A lone tyrosine stands out on the surface we want to bind, set on a helix between a methionine and a glutamate, with a proline-rich stretch nearby. The target is a response regulator transcription factor from Nitrosarchaeum sp., and our starting point is a helical minibinder of 86 residues.

Target sequence: MKILVIDDNKSINDMVCSYLNSEGHDVIGVNNGRSGLQMIKQKKFDLIILDLAMPDFSGNDIIDDLSQHELMKDNKIIVLTASEISVSEEDAIIKKGVKLLLRKPINPDELIMHVSSLNTKYAD

Starting binder: QPPPRLSRRERRLLRRRERRRRQRLKLQLRLRFYKFLYEQYMALLREAISSGASPREIRRLAREAAEVLAKAERYRRRYERFLRSN

Computed backbone of the complex, before any changes:
């Protein structure tokens, strides 16, 4: 799969990109929300892994922009978040079309399981 | 002059080397990822202690850290065994 990772924490971003690349995916990482949104609009990705808590232009700002331009249905998004998000905030994100929300700290085995499940082809 | 074409044997050896390199990288990255995860749980544990979190929460974070550390140790041993294999 072609995967975009958007997270301003360089250590997390590099770790996730390196791990997914080692599993055979074509992975691009960006470290800020504005660059992330531009990449979504300029290129086609099979999956977007998106951190919510970014300075200046948050993951929610990206989701809101995509929602406003009716682009959510064209983009598969997994959100990564700290454990402090409320149930109502989680529900709002899911209602906007996010596929899955995962809480930090990120378990690498769990991450690859979810990524692999979204990469499944139709069985014949 | 174009470079010589690889023989069937040479292609097999290159594919084997590439598979082994990828496997080594996967083990290294899993070890690094679990070590990073351990550091994250230790940071959460330190914050919980300093902020006066409940003993139940402190024990939970300590258990998570211990489990992650055990997983990191298992991947370290797997990586060392992989390096010894040929």
């Amino acid at each position: 799969m072609k995967i975009l990772v958007i997270d301003d924490n360089k250590s997390i971003n590099d770790m996730v990109c390196s791990y997914l690349n080692s599993e055979g995916h074509d992975v691009i990482g960006v470290n800020n929300g504005r660059s992330g949104l531009q990449m979504i609009k300029q290129k086609k990705f099979d999956l977007i892994i998106l951190d919510l808590a970014m300075p200046d232009f948050s993951g929610n700002d990206i989701i809101d922009d995509l929602s406003q331009h009716e682009l959510m249905k064209d983009n598969k998004i997994i959100v990564l978040t700290a454990s402090e998000i409320s149930v109502s905030e989680e529900d709002a994100i899911i209602k906007k079309g996010v596929k899955l929300l995962l809480r930090k700290p990120i378990n690498p085995d769990e991450l690859i399981m979810h990524v692999s499940s979204l990469n499944t082809k139709y069985a014949d | 002059q174009p470079p010589p074409r690889l023989s069937r044997r040479e292609r097999r050896l290159l594919r084997r080397r590439e598979r082994r390199r990828r496997q080594r990288l996967k083990l290294q990255l899993r070890l690094r990822f679990y070590k990073f995860l351990y550091e994250q749980y230790m940071a959460l544990l330190r914050e919980a202690i300093s902020s006066g979190a409940s003993p139940r929460e402190i024990r939970r974070l300590a258990r998570e850290a211990a489990e992650v550390l055990a997983k990191a140790e298992r991947y370290r041993r797997r990586y060392e065994r992989f390096l010894r294999s040929n």

The structures and binding effects described here all come from computation, and none is an experimental finding.

That tyrosine is the target's Tyr19. The binder lays its first helix across it, reaching from the target's Ser22 and Glu23 past Met15 to Pro105, with Asp109 alongside. Each step makes two substitutions in the parent, meaning the best design so far.

How would predicted binding shift if the binder took on K26R and R74E?

Prediction: It would probably not shift, so the parent stays. The binder's Lys26 rests against the target's Ser22 and Glu23, while arginine gives up Ser22 and forms a salt bridge with Glu23. Position 74, on the second helix, has no lasting target contact either way.

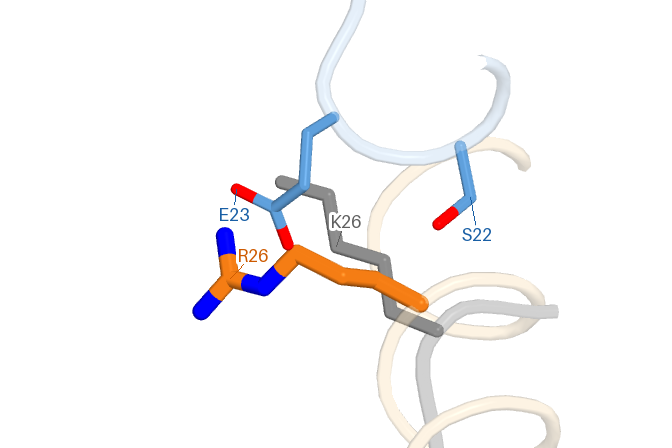
K26R beside the target's Ser22 and Glu23, with the old side chain in gray, the new one in orange and target residues in blue. Here and below, any dashes link polar atoms that lie close in one sampled model; only those that persist from model to model count as bonds in the text.

Assume Q1S and P55R are introduced. Is binding predicted to drop?

Prediction: No, it should stay level, and the parent is unchanged. Neither the binder's N-terminus nor position 55 on its second helix engages the target, before or after.

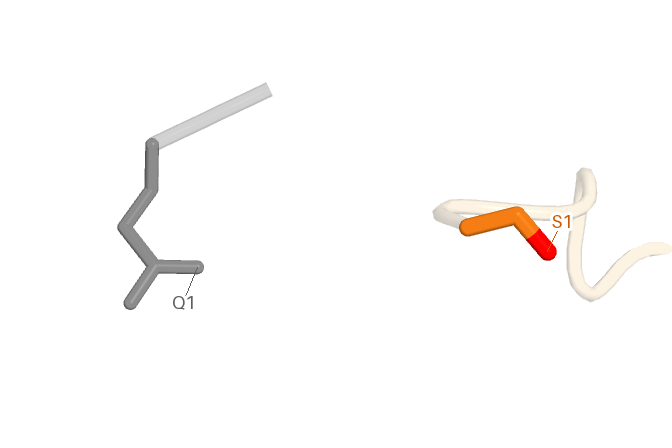
Q1S, with the old binder laid onto the new pose and no target residue near enough to draw.

Compare the K26R, L29M variant with the parent: which is expected to bind more tightly?

Prediction: The variant, by a wide margin, and it becomes the parent. The binder's Leu29 touches only the target's Ser18, whereas the longer, flexible methionine also covers Tyr19 and Ser22. Arg26 again pairs with the target's Glu23. Elsewhere, the binder's Phe33 picks up Ile106 and its Arg30 loses a hydrogen bond to Tyr19. Since K26R made no headway earlier, methionine is the likelier contributor, though it is never tried alone.

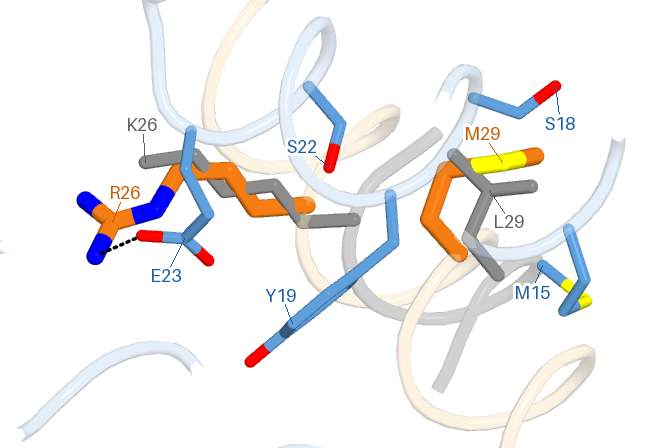
L29M and K26R against the target's Ser18, Tyr19, Ser22 and Glu23.

Relative to the parent, is the F36S, Y41F variant modelled as a tighter or a looser binder?

Prediction: Far looser. The binder's Phe36 spreads over the target's Ser11, Ile12 and Met15, but little serine reaches only Met15. Phe41 keeps the contact that Tyr41 makes with the target's Pro105, which suggests the missing ring at 36 is the greater problem. The binder's Arg30 also loses its salt bridge to Asp109.

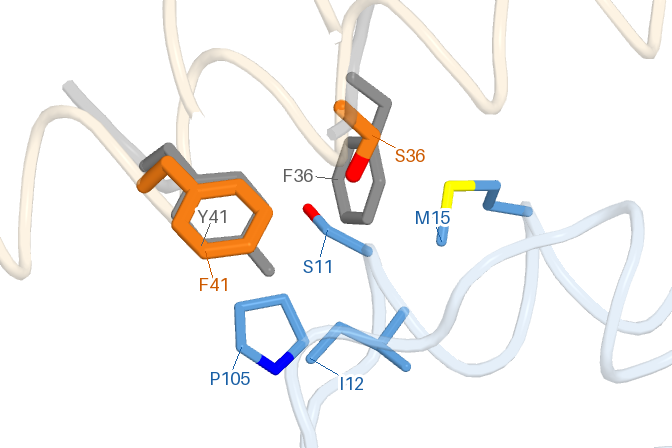
F36S and Y41F with the target's Ser11, Ile12, Met15 and Pro105.

What would L25V and F36Q do to predicted binding?

Prediction: It would likely weaken sharply. Gln36 hydrogen-bonds to the target's Ser11 and still meets Met15, but leaves Ile12. Val25 only grazes the target's Ser22, where leucine sits snugly. Both changes remove nonpolar contact, and a new hydrogen bond apparently cannot repay that.

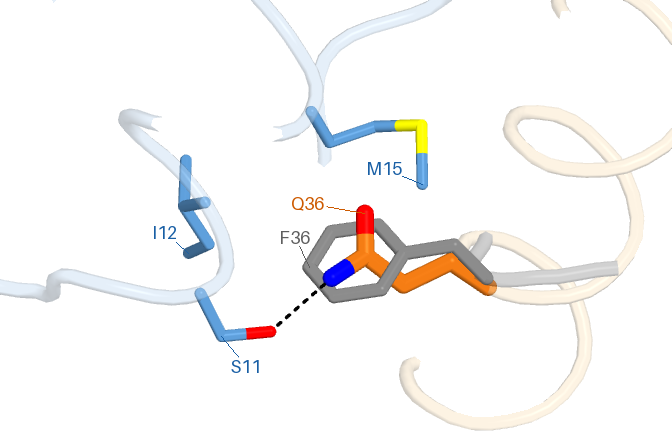
F36Q near the target's Ser11, Ile12 and Met15.

Suppose we introduce L25I and R30N. Is binding predicted to fall?

Prediction: Yes, it is expected to fall. Isoleucine preserves leucine's contact with the target's Ser22. The binder's Arg30, however, forms salt bridges with both Glu23 and Asp109, and short, neutral asparagine merely brushes those acids and Tyr19. Losing the charge pairing is the probable cause.

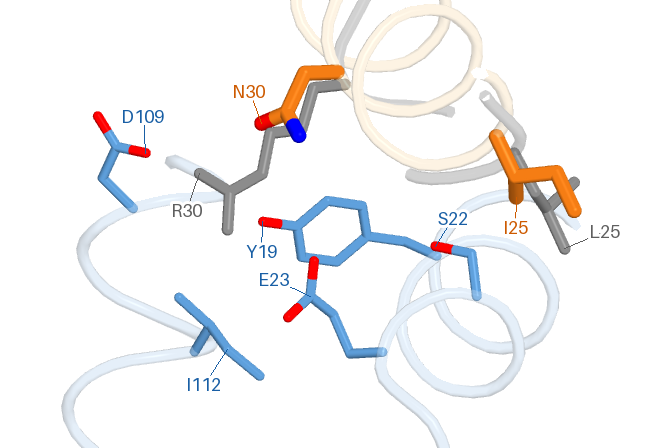
R30N and L25I by the target's Tyr19, Ser22, Glu23 and Asp109.

Which should bind more tightly, the R26Y, R30L variant or the parent?

Prediction: The parent. Tyr26 hardly reaches the target's Glu23, and Leu30 settles on Tyr19 and Pro108, so the salt bridges of both arginines are gone. The binder's Leu37 gains Asn107, but its Phe33 slips off Val16 and Ile106. Nonpolar contact seems a poor trade beside these acids.

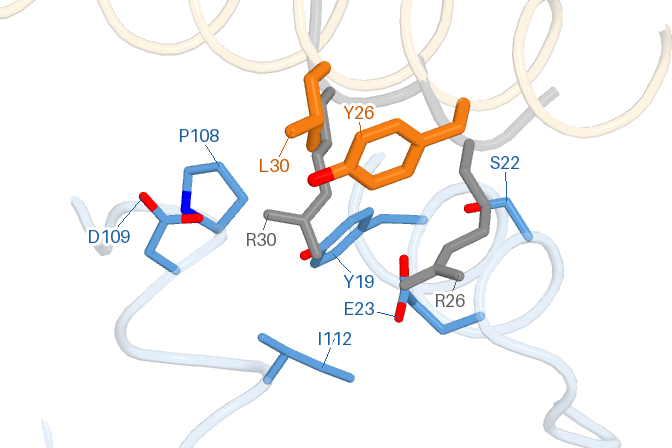
R30L and R26Y with the target's Tyr19, Glu23, Pro108 and Asp109.

Is the F33I, Q40Y variant predicted to be tighter or looser than the parent?

Prediction: Much looser, with no reliable bound structure. In the parent, the binder's Phe33 lies among the target's Met15, Val16, Tyr19, Ile106 and Pro108, while Gln40 leans on Pro105. A smaller, branched isoleucine may be unable to fill the ring's place, but without a pose we cannot separate the two substitutions.

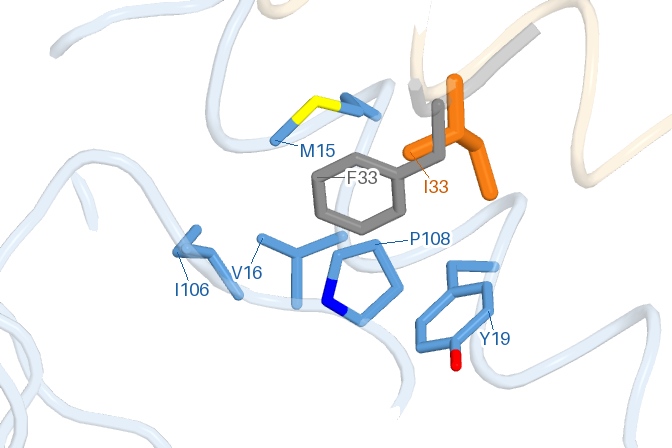
F33I and the target's Met15, Val16, Tyr19, Ile106 and Pro108.

How would predicted binding respond to R32H and Y41T?

Prediction: It would likely weaken greatly, and the complex cannot be placed with confidence. The parent's Arg32 lies against the target's Met15, and its Tyr41 against Pro105. Both replacements are shorter and might fall short of these partners, though that is only a guess.

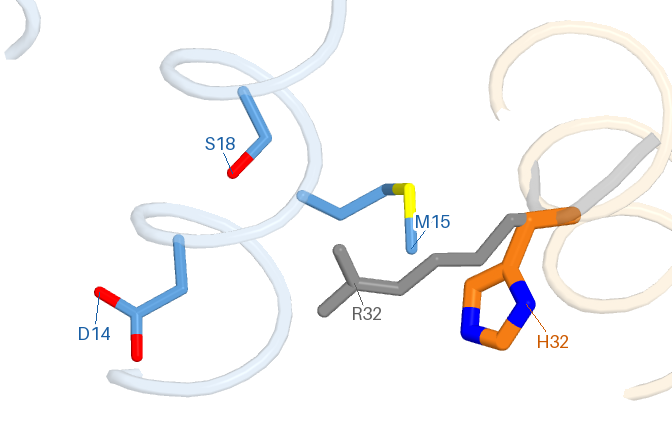
R32H near the target's Asp14, Met15 and Ser18.

Assume the binder carries R30F and R32K. Is binding predicted to drop?

Prediction: Yes, steeply. Lys32 keeps arginine's contact with the target's Met15. Phe30 lies against Tyr19, Pro108 and Asp109 but can form no salt bridge, and the binder's Phe33 loses Val16. An oily ring beside a carboxylate looks like a poor substitute for a positive charge.

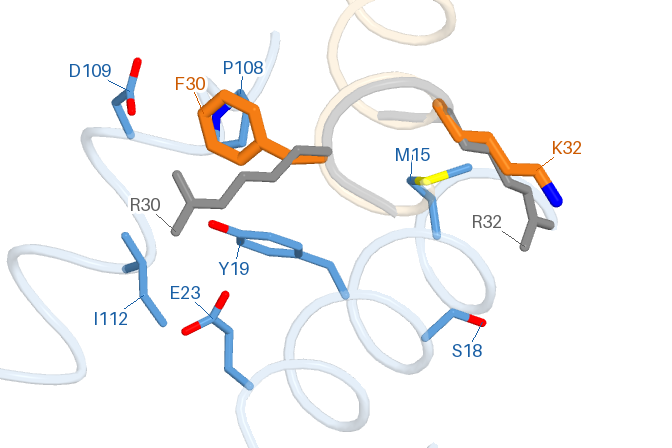
R30F and R32K with the target's Met15, Tyr19, Glu23, Pro108 and Asp109.

Set the E18L, Y34H variant against the parent: which is expected to hold the target more tightly?

Prediction: Neither; they look equivalent, and we keep the parent. The binder's Tyr34 hydrogen-bonds to the target's Asn107 and Asp109 and touches Pro108, while histidine retains only Pro108. Binder position 18 stays off the interface. Those hydrogen bonds may add little, perhaps because water serves the same groups about as well.

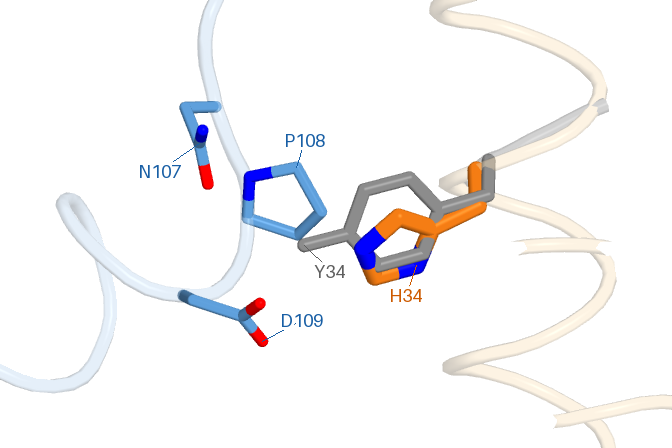
Y34H beside the target's Asn107, Pro108 and Asp109.

Is the R32K, S51A variant computed to be a tighter or a looser binder?

Prediction: Neither; affinity matches the parent, which stays. Lysine, like arginine, offers a long carbon chain to the target's Met15, and binder position 51 makes no stable contact. This tolerance points to R30F as the trouble in the earlier pairing.

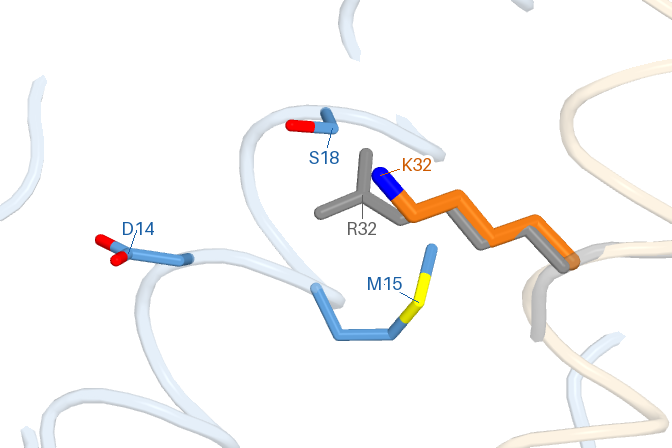
R32K near the target's Asp14, Met15 and Ser18.

How would predicted binding change with R26H and R30E?

Prediction: It would likely weaken a great deal. His26 replaces a salt bridge to the target's Glu23 with a hydrogen bond. Glu30 hydrogen-bonds to Tyr19 but puts negative charge close to Glu23 and Asp109, plausibly turning attraction into repulsion. The binder's Phe33 also loses Val16.

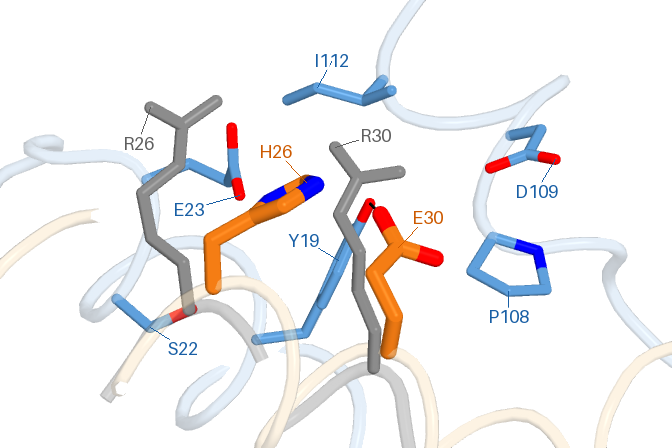
R30E and R26H with the target's Tyr19, Glu23 and Asp109.

Suppose R32K comes with Y41W. Is binding predicted to decline?

Prediction: No, it should hold steady, leaving the parent in place. Lys32 still meets the target's Met15, and tryptophan takes over tyrosine's contact with Pro105. Aromatic faces sit well against proline rings, and there appears to be room for a larger one.

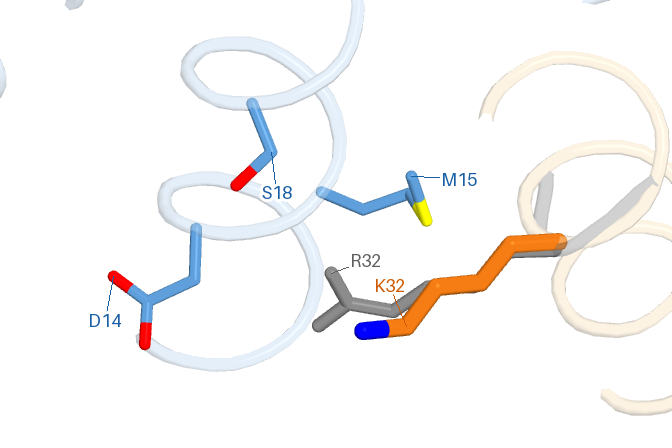
R32K alongside the target's Asp14, Met15 and Ser18.

Between the L25R, V68A variant and the parent, which is expected to bind more tightly?

Prediction: The variant, which becomes the new parent. Arg25 keeps leucine's contact with the target's Ser22 and adds a hydrogen bond to Asn21, a good match for a long, polar side chain. Position 68 on the binder's second helix has no lasting target contact, so Arg25 is the more visible explanation, although an indirect effect of alanine remains possible.

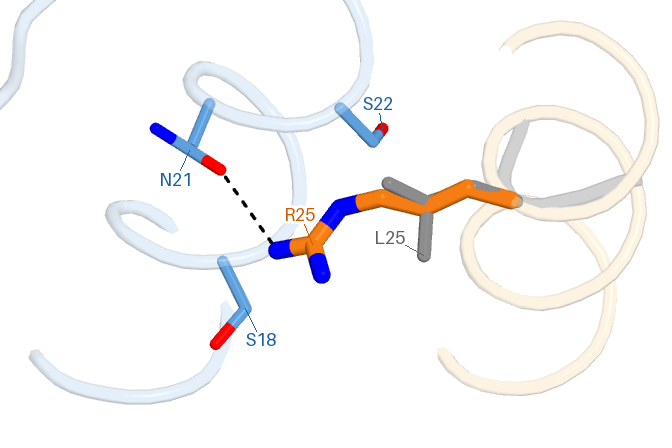
L25R by the target's Ser18, Asn21 and Ser22.

Relative to this parent, is the R30Q, F33L variant predicted to be tighter or looser?

Prediction: Far looser. Gln30 exchanges the salt bridges for a hydrogen bond to the target's Tyr19. Leu33 keeps Met15, Tyr19 and Pro108 but misses Val16 and Ile106, which phenylalanine reaches. The binder's Tyr34 also sits less closely against Asp109. Either substitution could account for the loss.

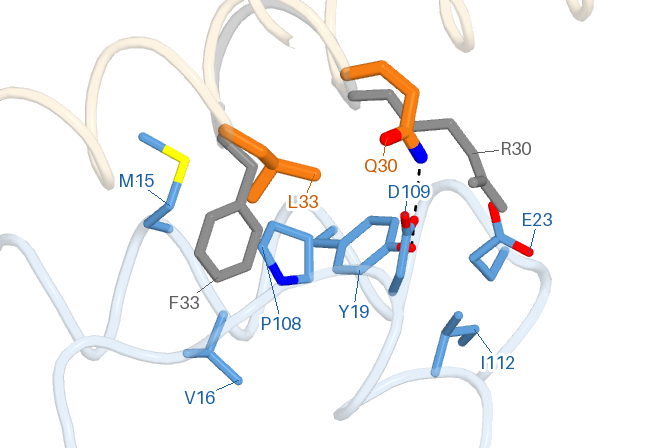
F33L and R30Q with the target's Met15, Val16, Tyr19, Glu23, Pro108 and Asp109.

Where would R32M and F33N take predicted binding?

Prediction: It would likely fall a long way, with no trustworthy pose. Methionine could in principle replace Arg32's contact with the target's Met15, but small, polar asparagine seems ill suited to the hydrophobic patch under the binder's Phe33. That reading rests on chemistry alone.

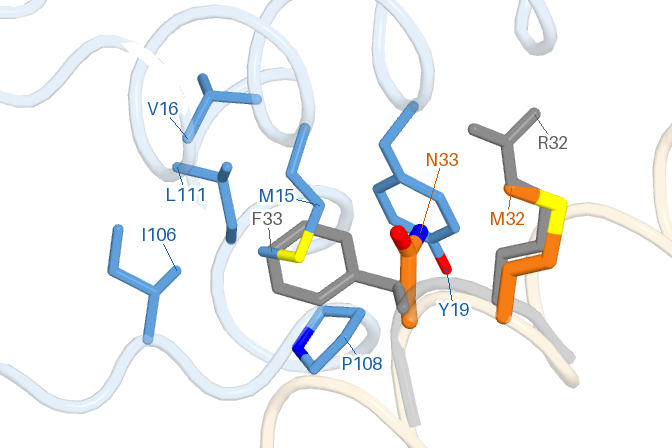
F33N and R32M near the target's Met15, Val16, Tyr19, Ile106 and Pro108.

Assume R25E and M29L are introduced. Is binding predicted to drop?

Prediction: Yes, heavily. Glu25 loses the target's Asn21 and Ser22, and may be disfavored by nearby Glu23. The binder's Arg26 and Arg30 gain contacts with Ser22 and Tyr19, respectively. Leu29 here touches Ser18, Tyr19 and Ser22 just as methionine does, so reach alone cannot explain any advantage methionine has.

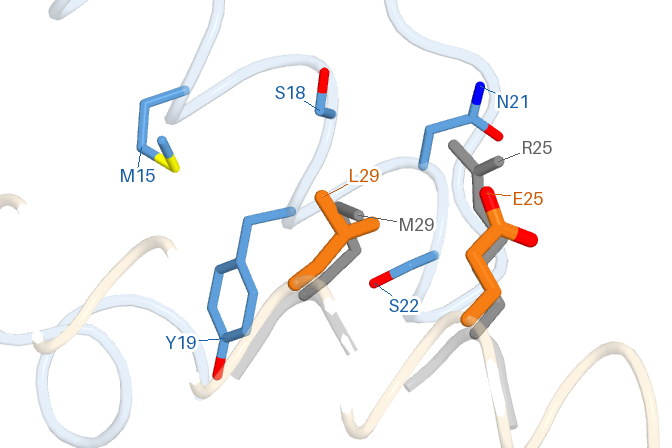
M29L and R25E with the target's Ser18, Tyr19, Asn21 and Ser22.

The best design overall carries L25R, K26R, L29M and V68A. It is predicted to bind far better than the starting binder, with a confidently modelled interface.

Final binder: QPPPRLSRRERRLLRRRERRRRQRRRLQMRLRFYKFLYEQYMALLREAISSGASPREIRRLAREAAEALAKAERYRRRYERFLRSN

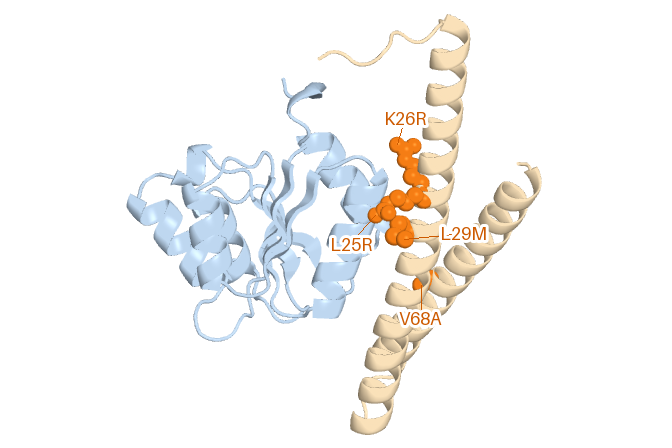
The whole final complex, with the target in pale blue, the binder in pale orange and side chains that differ from the start as orange spheres.

So what does this target want? The predictions favor an aromatic center, with the binder's Phe33 in the patch around the target's Val16, Tyr19 and Ile106, and its Phe36 over Ile12 and Met15. They favor arginine at binder position 30, bridging Glu23 and Asp109, since every variant replacing it fares worse. Along the target's helix, they prefer methionine at binder position 29 and arginine at 25, though each arrived with a partner substitution.

There is more freedom elsewhere in the binder: lysine serves at 32, histidine at 34, and tryptophan at 41 in the row of Leu37, Gln40, Tyr41 and Leu44 that covers the target's Pro105. The predictions argue against smaller or polar side chains at 33 and 36, neutral ones at 30, and negative charge at 25 or 30.